Scientist: The target is the division/cell wall cluster transcriptional repressor MraZ from an unclassified Spiroplasma.

Target sequence: MGYNMLLGQFKHSLDDKGRIIVPTRFRSKLGEQVVISKGFDGCLVLRAYDVFIKWQEQILLSSEGLKDSRILQRQIFANSLELNIDKVGRINLPANLLILANIKKEVMIIGLANKIEIWDIKAWENYLVNAENNLEQSAQNLIMNIEEKN

Starting minibinder: SELAELQAIDAALEATLHKLLKIYDAVQALEKKLKASGKYPGIVKDLEAIEDALQKIIHKLMSIYDDVNERITALKNQ

The predicted pose of the binder on its target:
């Protein structure tokens, strides 16, 4: 996979204390201090601390007068938590975030370049079925939006 | 098939990792308890050495596990 990018898929399970293993190829880029957040589409998102701070700064530049900006800021700030990766490469997922993401036991850990997503395994499988059906339309919609701005 | 064999290896490696991580936690807990007592510095030193060895083994197995997952992903994308 990529040298400094978070790429690939890794299946893991929670242990009896709600911890998951962070894939070893992600640890050098993530560092020890990370931020877990509620993601879009029902997953959790893990970022290196400095990546989260930069992303947070961009969100804070959005106008609070806009409803979508306030909705986004609430999702980010109310459901974000600093975590540390332990000496053997585990993080402890808070129980409230496991509930929000409907994570039961097995997870899929997805590298997305500058972040990772943590999905319940069944939710990920369902996402893949629906995403394959919609991929072409989503790409076309994005291309059309870029063309309109030019 | 290669995919089915790798999936079985993946499950076995994850189960082994969870067992080793439980042992690592138990060694750490015992070490912490004995260190707090102050009575058994030789045993604490030995437990620290065992903990370090376990950490190395666990990290190596995690690296192998990642390689297996990467191969599984590559086969699924063919």
């Amino acid at each position: 996979m990529g040298y400094n990018m978070l790429l690939g898929q890794f299946k893991h399970s929670l242990d009896d204390k709600g911890r998951i293993i962070v894939p070893t190829r992600f640890r050098s880029k993530l560092g020890e201090q990370v931020v877990i957040s509620k993601g879009f589409d029902g997953c959790l998102v893990l970022r290196a601390y400095d990546v989260f701070i930069k992303w947070q700064e961009q969100i804070l530049l959005s106008s609070e007068g806009l409803k979508d900006s306030r909705i986004l800021q609430r999702q980010i700030f109310a459901n974000s938590l600093e975590l540390n990766i332990d000496k053997v490469g585990r993080i402890n997922l808070p129980a409230n975030l496991l509930i929000l993401a409907n994570i039961k036991k097995e997870v899929m850990i997805i590298g997305l370049a500058n972040k990772i997503e943590i999905w319940d395994i069944k939710a990920w499988e369902n996402y893949l079925v629906n995403a394959e059906n919609n991929l072409e339309q989503s790409a076309q919609n994005l291309i059309m939006n870029i063309e309109e701005k030019n | 098939s290669e995919l089915a064999e790798l999936q079985a290896i993946d499950a076995a490696l994850e189960a082994t990792l969870h067992k080793l991580l439980k042992i690592y936690d138990a060694v750490q807990a015992l070490e912490k308890k004995l260190k707090a007592s102050g009575k058994y510095p030789g045993i604490v030193k030995d437990l620290e050495a065992i903990e370090d060895a376990l950490q190395k083994i666990i990290h190596k197995l995690m690296s192998i596990y990642d390689d297996v997952n990467e191969r599984i992903t590559a086969l699924k994308n063919q």

All structures and binding effects here are computed predictions, not experimental measurements.

Does p.Asp66Pro leave the binder's affinity intact?

Colleague: No, predicted affinity drops sharply. In the binder's second helix, Asp66 rests against target Phe10 and Pro23 and hydrogen-bonds to the Thr24 side chain and the backbone of Thr24 and Arg25. Proline keeps only the Phe10 contact. Losing those bonds probably hurts, and proline may also strain the helix.

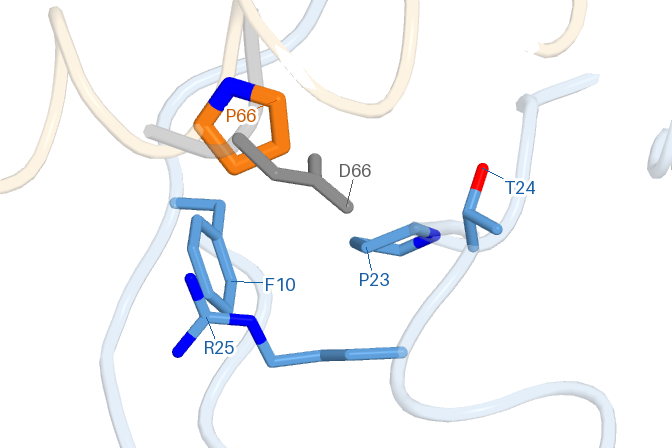
The p.Asp66Pro site, with the old side chain gray, the new one orange, and target Phe10, Pro23, Thr24 and Arg25 blue. In every panel, a dashed line is a polar contact in that particular model; the description keeps to bonds found in a majority of the models.

Scientist: Does p.Leu6Ala enhance binding?

Colleague: Yes, predicted binding improves, and this candidate becomes the reference, the design that further mutations build on and are compared with. Neither residue at this first-helix position touches the target consistently, so contacts don't explain the gain.

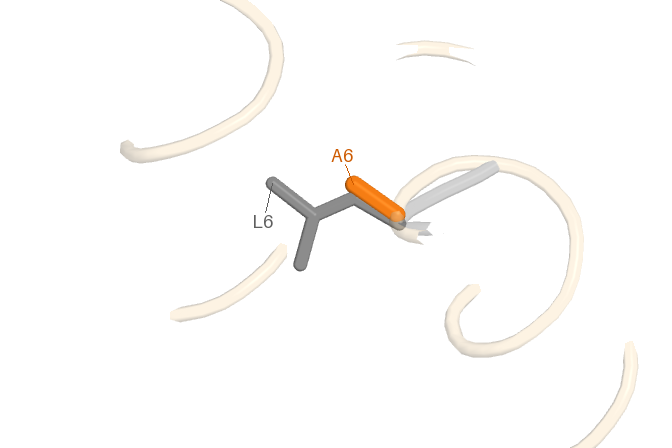
The p.Leu6Ala site, with no target residue close enough to draw.

Scientist: Can I order p.Gln55Glu without worrying about losing binding?

Colleague: Yes, binding is expected to hold steady, though the reference stays as it is. The binder's second-helix Gln55 hydrogen-bonds to the backbone of target Lys87 and touches Val88, while glutamate simply lies against Lys87. That bond appears dispensable.

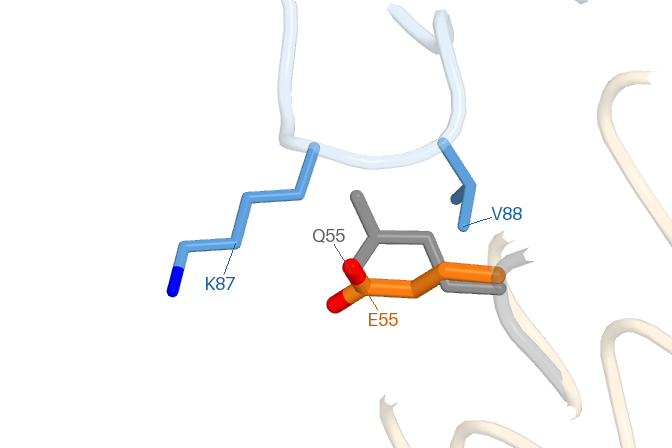
The p.Gln55Glu site beside target Lys87 and Val88.

Scientist: Is affinity preserved with p.Asn69Leu?

Colleague: No, modelled affinity drops. From the binder's second helix, Asn69 touches target Phe10 and bonds to the Lys11 backbone. Leucine still meets Phe10, but its side chain cannot hydrogen-bond, a likely reason for the loss. Binder Gln55 also loses its backbone bond, and binder Glu70 its contact with target Phe10.

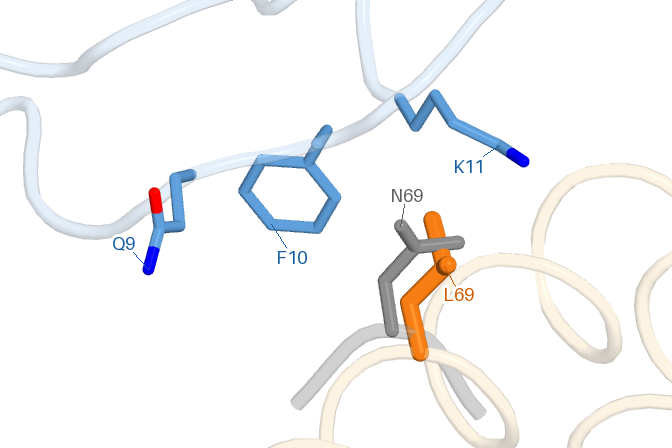
The p.Asn69Leu site beside target Gln9, Phe10 and Lys11.

Scientist: Does the p.Tyr65His variant bind more strongly?

Colleague: Yes, it is predicted to, and it becomes the reference. Both second-helix rings bond to the backbone of target Lys11 and lie against His12. The gains come elsewhere: binder Asp10 forms a salt bridge with target Lys11, and binder Glu14 and His18 add hydrogen bonds to target His12 and the Ser13 backbone, respectively. The smaller ring may let the first helix settle more favorably.

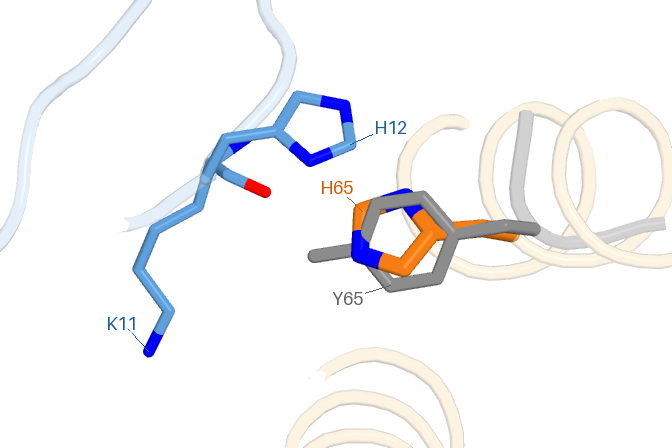
The p.Tyr65His site beside target Lys11 and His12.

Scientist: Can I order p.Gln28Asp with p.Met62Ala without losing binding?

Colleague: Yes, binding is expected to improve, and both join the reference. Binder position 28, in the first helix, has no lasting target contact either way. In the second helix, Met62 leans on target Ile21, whereas alanine only grazes target Thr24 and Arg27. These contacts don't account for the gain, and neither mutation can be credited alone.

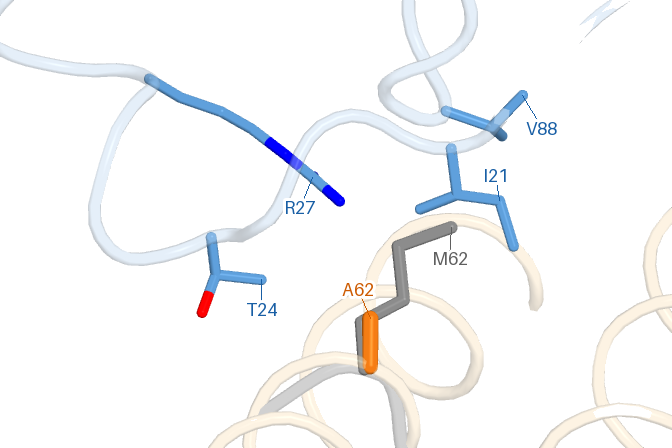
The p.Met62Ala site with target Ile21, Thr24, Arg27 and Val88.

Scientist: Does p.Asp25His leave affinity intact?

Colleague: No, computed affinity falls steeply. The binder's first-helix Asp25 forms salt bridges with target Arg19 and Arg90, while histidine just brushes Arg19. This pair of positive side chains seems to need a negative partner.

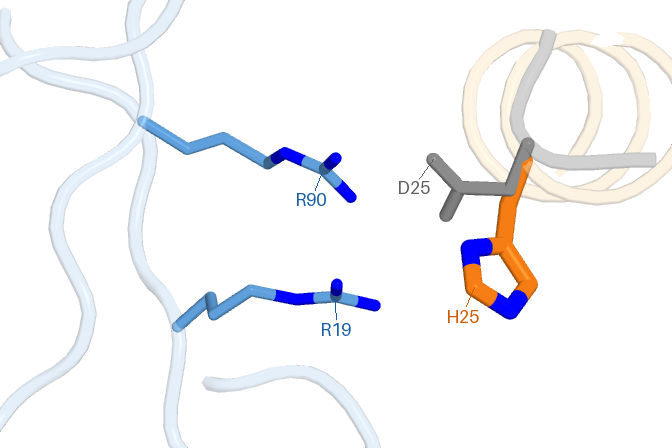
The p.Asp25His site beside target Arg19 and Arg90.

Scientist: Does combining p.His59Lys and p.Asp66Ile enhance binding?

Colleague: No, it greatly reduces predicted binding. In the binder's second helix, Lys59 loses histidine's contact with target Thr24. Ile66 fits against target Phe10, Pro23 and Thr24, but cannot replace aspartate's hydrogen bonds or the salt bridge it makes to Arg25 in this reference. As with proline, lost polar bonds are a plausible cause, though either mutation could contribute.

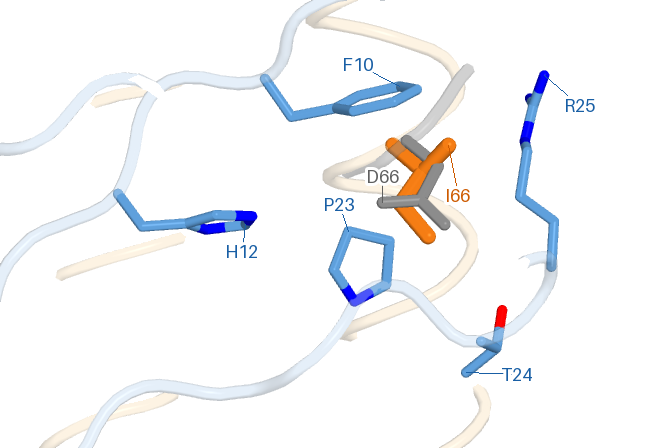
The p.Asp66Ile site with target Phe10, His12, Pro23, Thr24 and Arg25.

Scientist: Can I order p.Glu14Lys plus p.Ser63Glu and keep binding?

Colleague: No, a large drop is predicted. The binder's first-helix Glu14 hydrogen-bonds to target His12 and to both the side chain and backbone of Ser13. Lysine hardly reaches target Lys11 and Ser13, and binder His18 loses its Ser13 bonds too. On the second helix, Glu63 meets target Thr24 more fully than serine does. The broken network probably matters most, but the pair doesn't separate the effects.

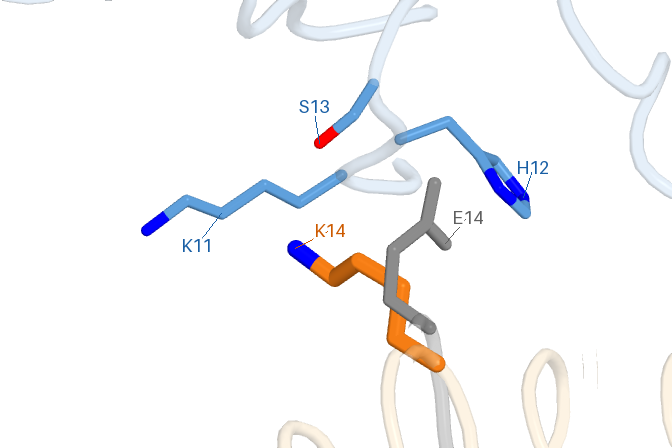
The p.Glu14Lys site beside target Lys11, His12 and Ser13.

Scientist: Does affinity hold with p.Leu17Val?

Colleague: No, predicted affinity declines. Leu17, on the binder's first helix, sits against target Ile21, which the shorter valine scarcely reaches. Binder Glu14 and His18 also lose bonds to target His12 and Ser13, respectively, suggesting that this hydrophobic contact helps position its polar neighbors.

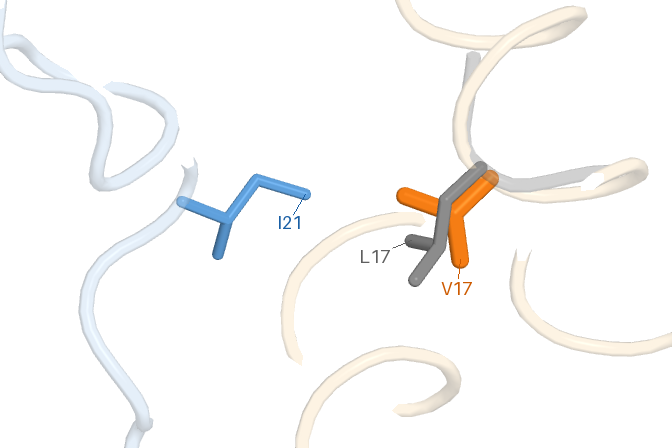
The p.Leu17Val site beside target Ile21.

Scientist: Does p.Glu14Ser strengthen binding?

Colleague: No, it weakens modelled binding. Serine keeps none of glutamate's contacts with target His12 and Ser13, and binder His18 lets go of the target's Ser13 backbone and Asp15. Serine can hydrogen-bond, but is presumably too short to do so here.

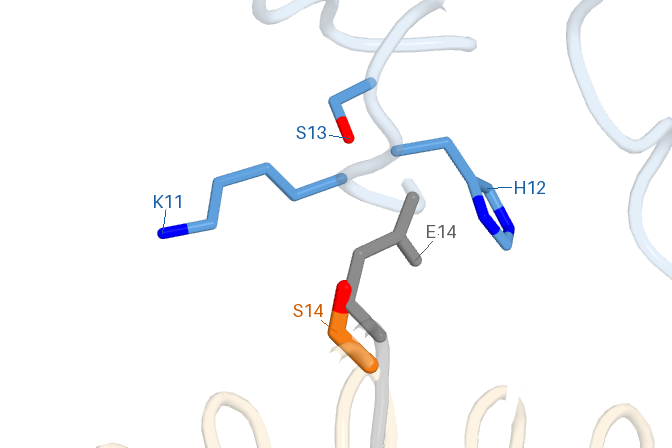
The p.Glu14Ser site beside target Lys11, His12 and Ser13.

Scientist: Can I order p.Leu17Phe with p.Glu70Gln without risking binding?

Colleague: No, binding is expected to fall substantially. Binder Phe17 still contacts target Ile21, but binder His18 now touches target Ser13 without bonding to it. On the second helix, Gln70 touches target Phe10 and Arg25 but lacks glutamate's salt bridge to Arg25. Either the bulky ring or the missing charge could contribute.

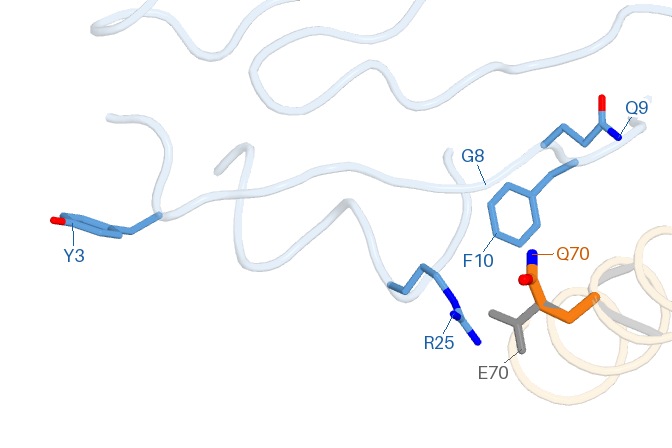
The p.Glu70Gln site with target Tyr3, Gly8, Gln9, Phe10 and Arg25.

Scientist: Do p.Asp25Ser and p.Asn69His together leave affinity intact?

Colleague: No, predicted affinity is much lower. Binder Ser25 hydrogen-bonds to target Arg19 and Arg90, but the salt bridges are gone. Binder His69 lies against target Phe10 and Lys11 without asparagine's backbone bond. Both changes resemble earlier losses at these positions, so both may hurt.

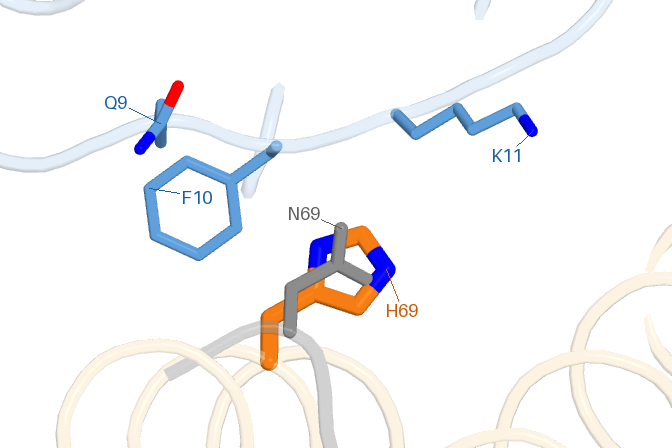
The p.Asn69His site beside target Gln9, Phe10 and Lys11.

Scientist: Does p.Asn69Leu enhance binding when paired with p.Thr73Ile?

Colleague: No, computed binding decreases. Binder Leu69 touches target Phe10 and Lys11, and Ile73, a turn along the helix, settles against target Gln9, which threonine only skims. The added contact apparently cannot offset the missing bond to the Lys11 backbone and the bonds lost by binder Glu14 and His18.

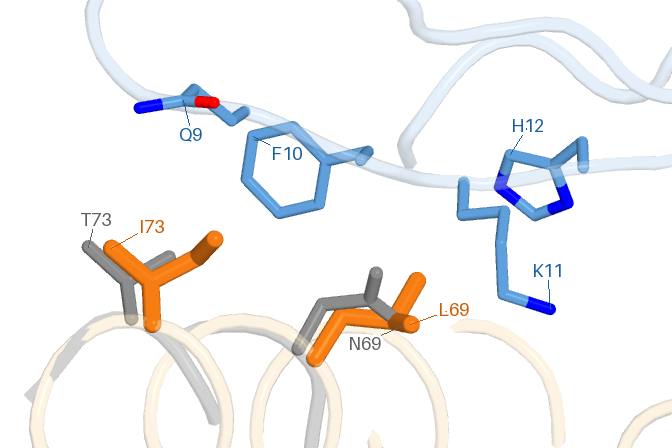
The p.Asn69Leu and p.Thr73Ile sites with target Gln9, Phe10, Lys11 and His12.

Scientist: Can I order p.Asp25Trp without worrying about binding?

Colleague: No, predicted binding drops sharply. A bulky, neutral ring cannot reproduce aspartate's salt bridges to target Arg19 and Arg90, which likely contributes. The modelled arrangement is too uncertain to say what tryptophan touches instead.

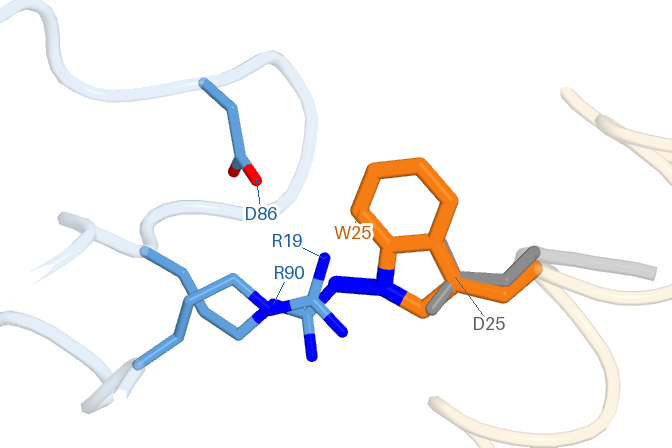
The p.Asp25Trp site with target Arg19, Asp86 and Arg90.

Scientist: Does p.Glu70Ile preserve affinity?

Colleague: Yes, predicted affinity is about the same, and the reference keeps Glu70. Isoleucine gives up the salt bridge to target Arg25 but rests against both Arg25 and Phe10. The charge therefore looks optional, which casts suspicion on p.Leu17Phe in the earlier pair without proving it responsible.

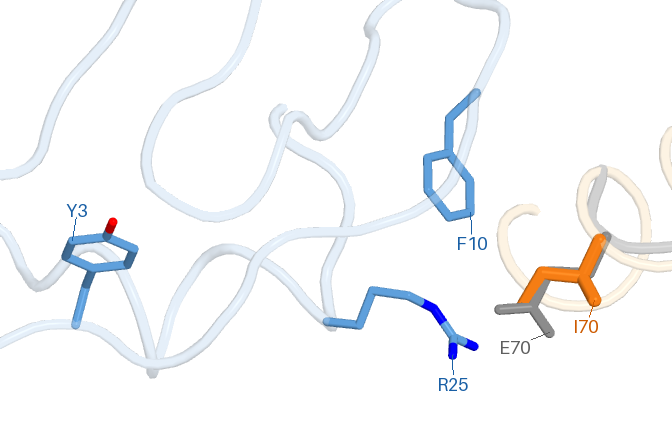
The p.Glu70Ile site beside target Tyr3, Phe10 and Arg25.

Scientist: Does the candidate with p.Ser63Asp and p.His65Gln bind better?

Colleague: No, modelled binding is essentially unaltered, so neither is kept. Where serine makes only glancing contact, binder Asp63 hydrogen-bonds to target Thr24 and forms a salt bridge with Arg25. Binder Gln65 loses histidine's hold on target Lys11 and His12, and the salt bridge from binder Asp10 disappears. A gain and a loss may be cancelling.

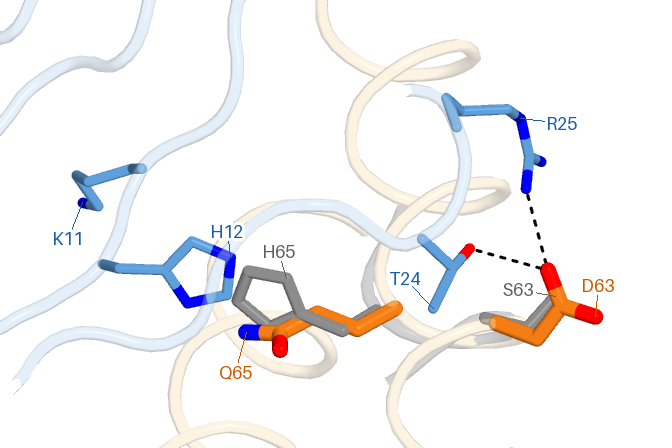
The p.Ser63Asp and p.His65Gln sites with target Lys11, His12, Thr24 and Arg25.

Scientist: Can I order p.Ile58Tyr with p.Glu70Asp and retain binding?

Colleague: No, binding is expected to drop. On the binder's second helix, Tyr58 keeps isoleucine's contact with target Val88, adds a bond to its backbone and reaches target Ile21. The shorter Asp70 keeps the salt bridge to target Arg25 but leaves Phe10, while binder Asp66 loses contact with target Pro23 and its bond to the Thr24 side chain. These losses may outweigh the gains, though neither mutation is tested alone.

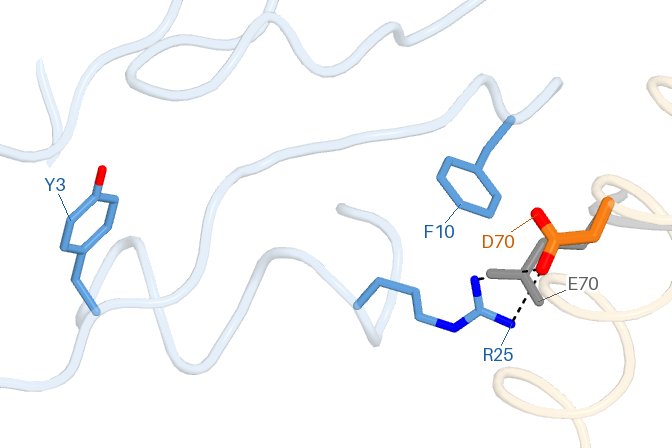
The p.Glu70Asp site beside target Tyr3, Phe10 and Arg25.

Scientist: Which candidate is best overall?

Colleague: The one carrying p.Leu6Ala, p.Gln28Asp, p.Met62Ala and p.Tyr65His. It is predicted to bind far better than the starting design, and its interface is modelled with confidence.

Final sequence: SELAEAQAIDAALEATLHKLLKIYDAVDALEKKLKASGKYPGIVKDLEAIEDALQKIIHKLASIHDDVNERITALKNQ

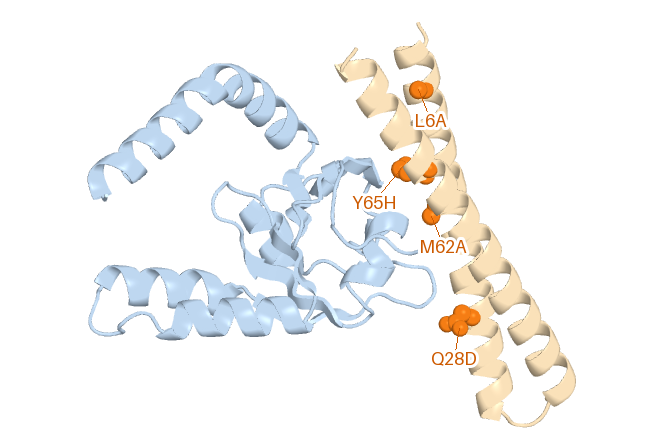
The final complex, with the target pale blue, the binder pale orange and side chains that differ from the start as orange spheres.

Scientist: What does this target want from a binder?

Colleague: The predictions favor three acidic anchors on the binder: Asp25 for target Arg19 and Arg90, Asp66 for target Thr24 and Arg25, and Glu14 for target His12 and Ser13. They also favor hydrogen bonds to the target's Lys11 backbone, supplied by binder Asn69 and His65, with histidine preferred over tyrosine at 65. Binder position 17 seems to need a hydrophobic side chain of leucine's size against target Ile21. Binder Leu21, Tyr24 and Ile58 cover target Val88, though their individual contributions are untested.

Binder position 55 tolerates glutamate and position 70 isoleucine. The predictions argue against removing the anchors' negative charges, shortening binder Leu17 or possibly enlarging it, and trading the hydrogen bonds at binder positions 66 and 69 for nonpolar contact.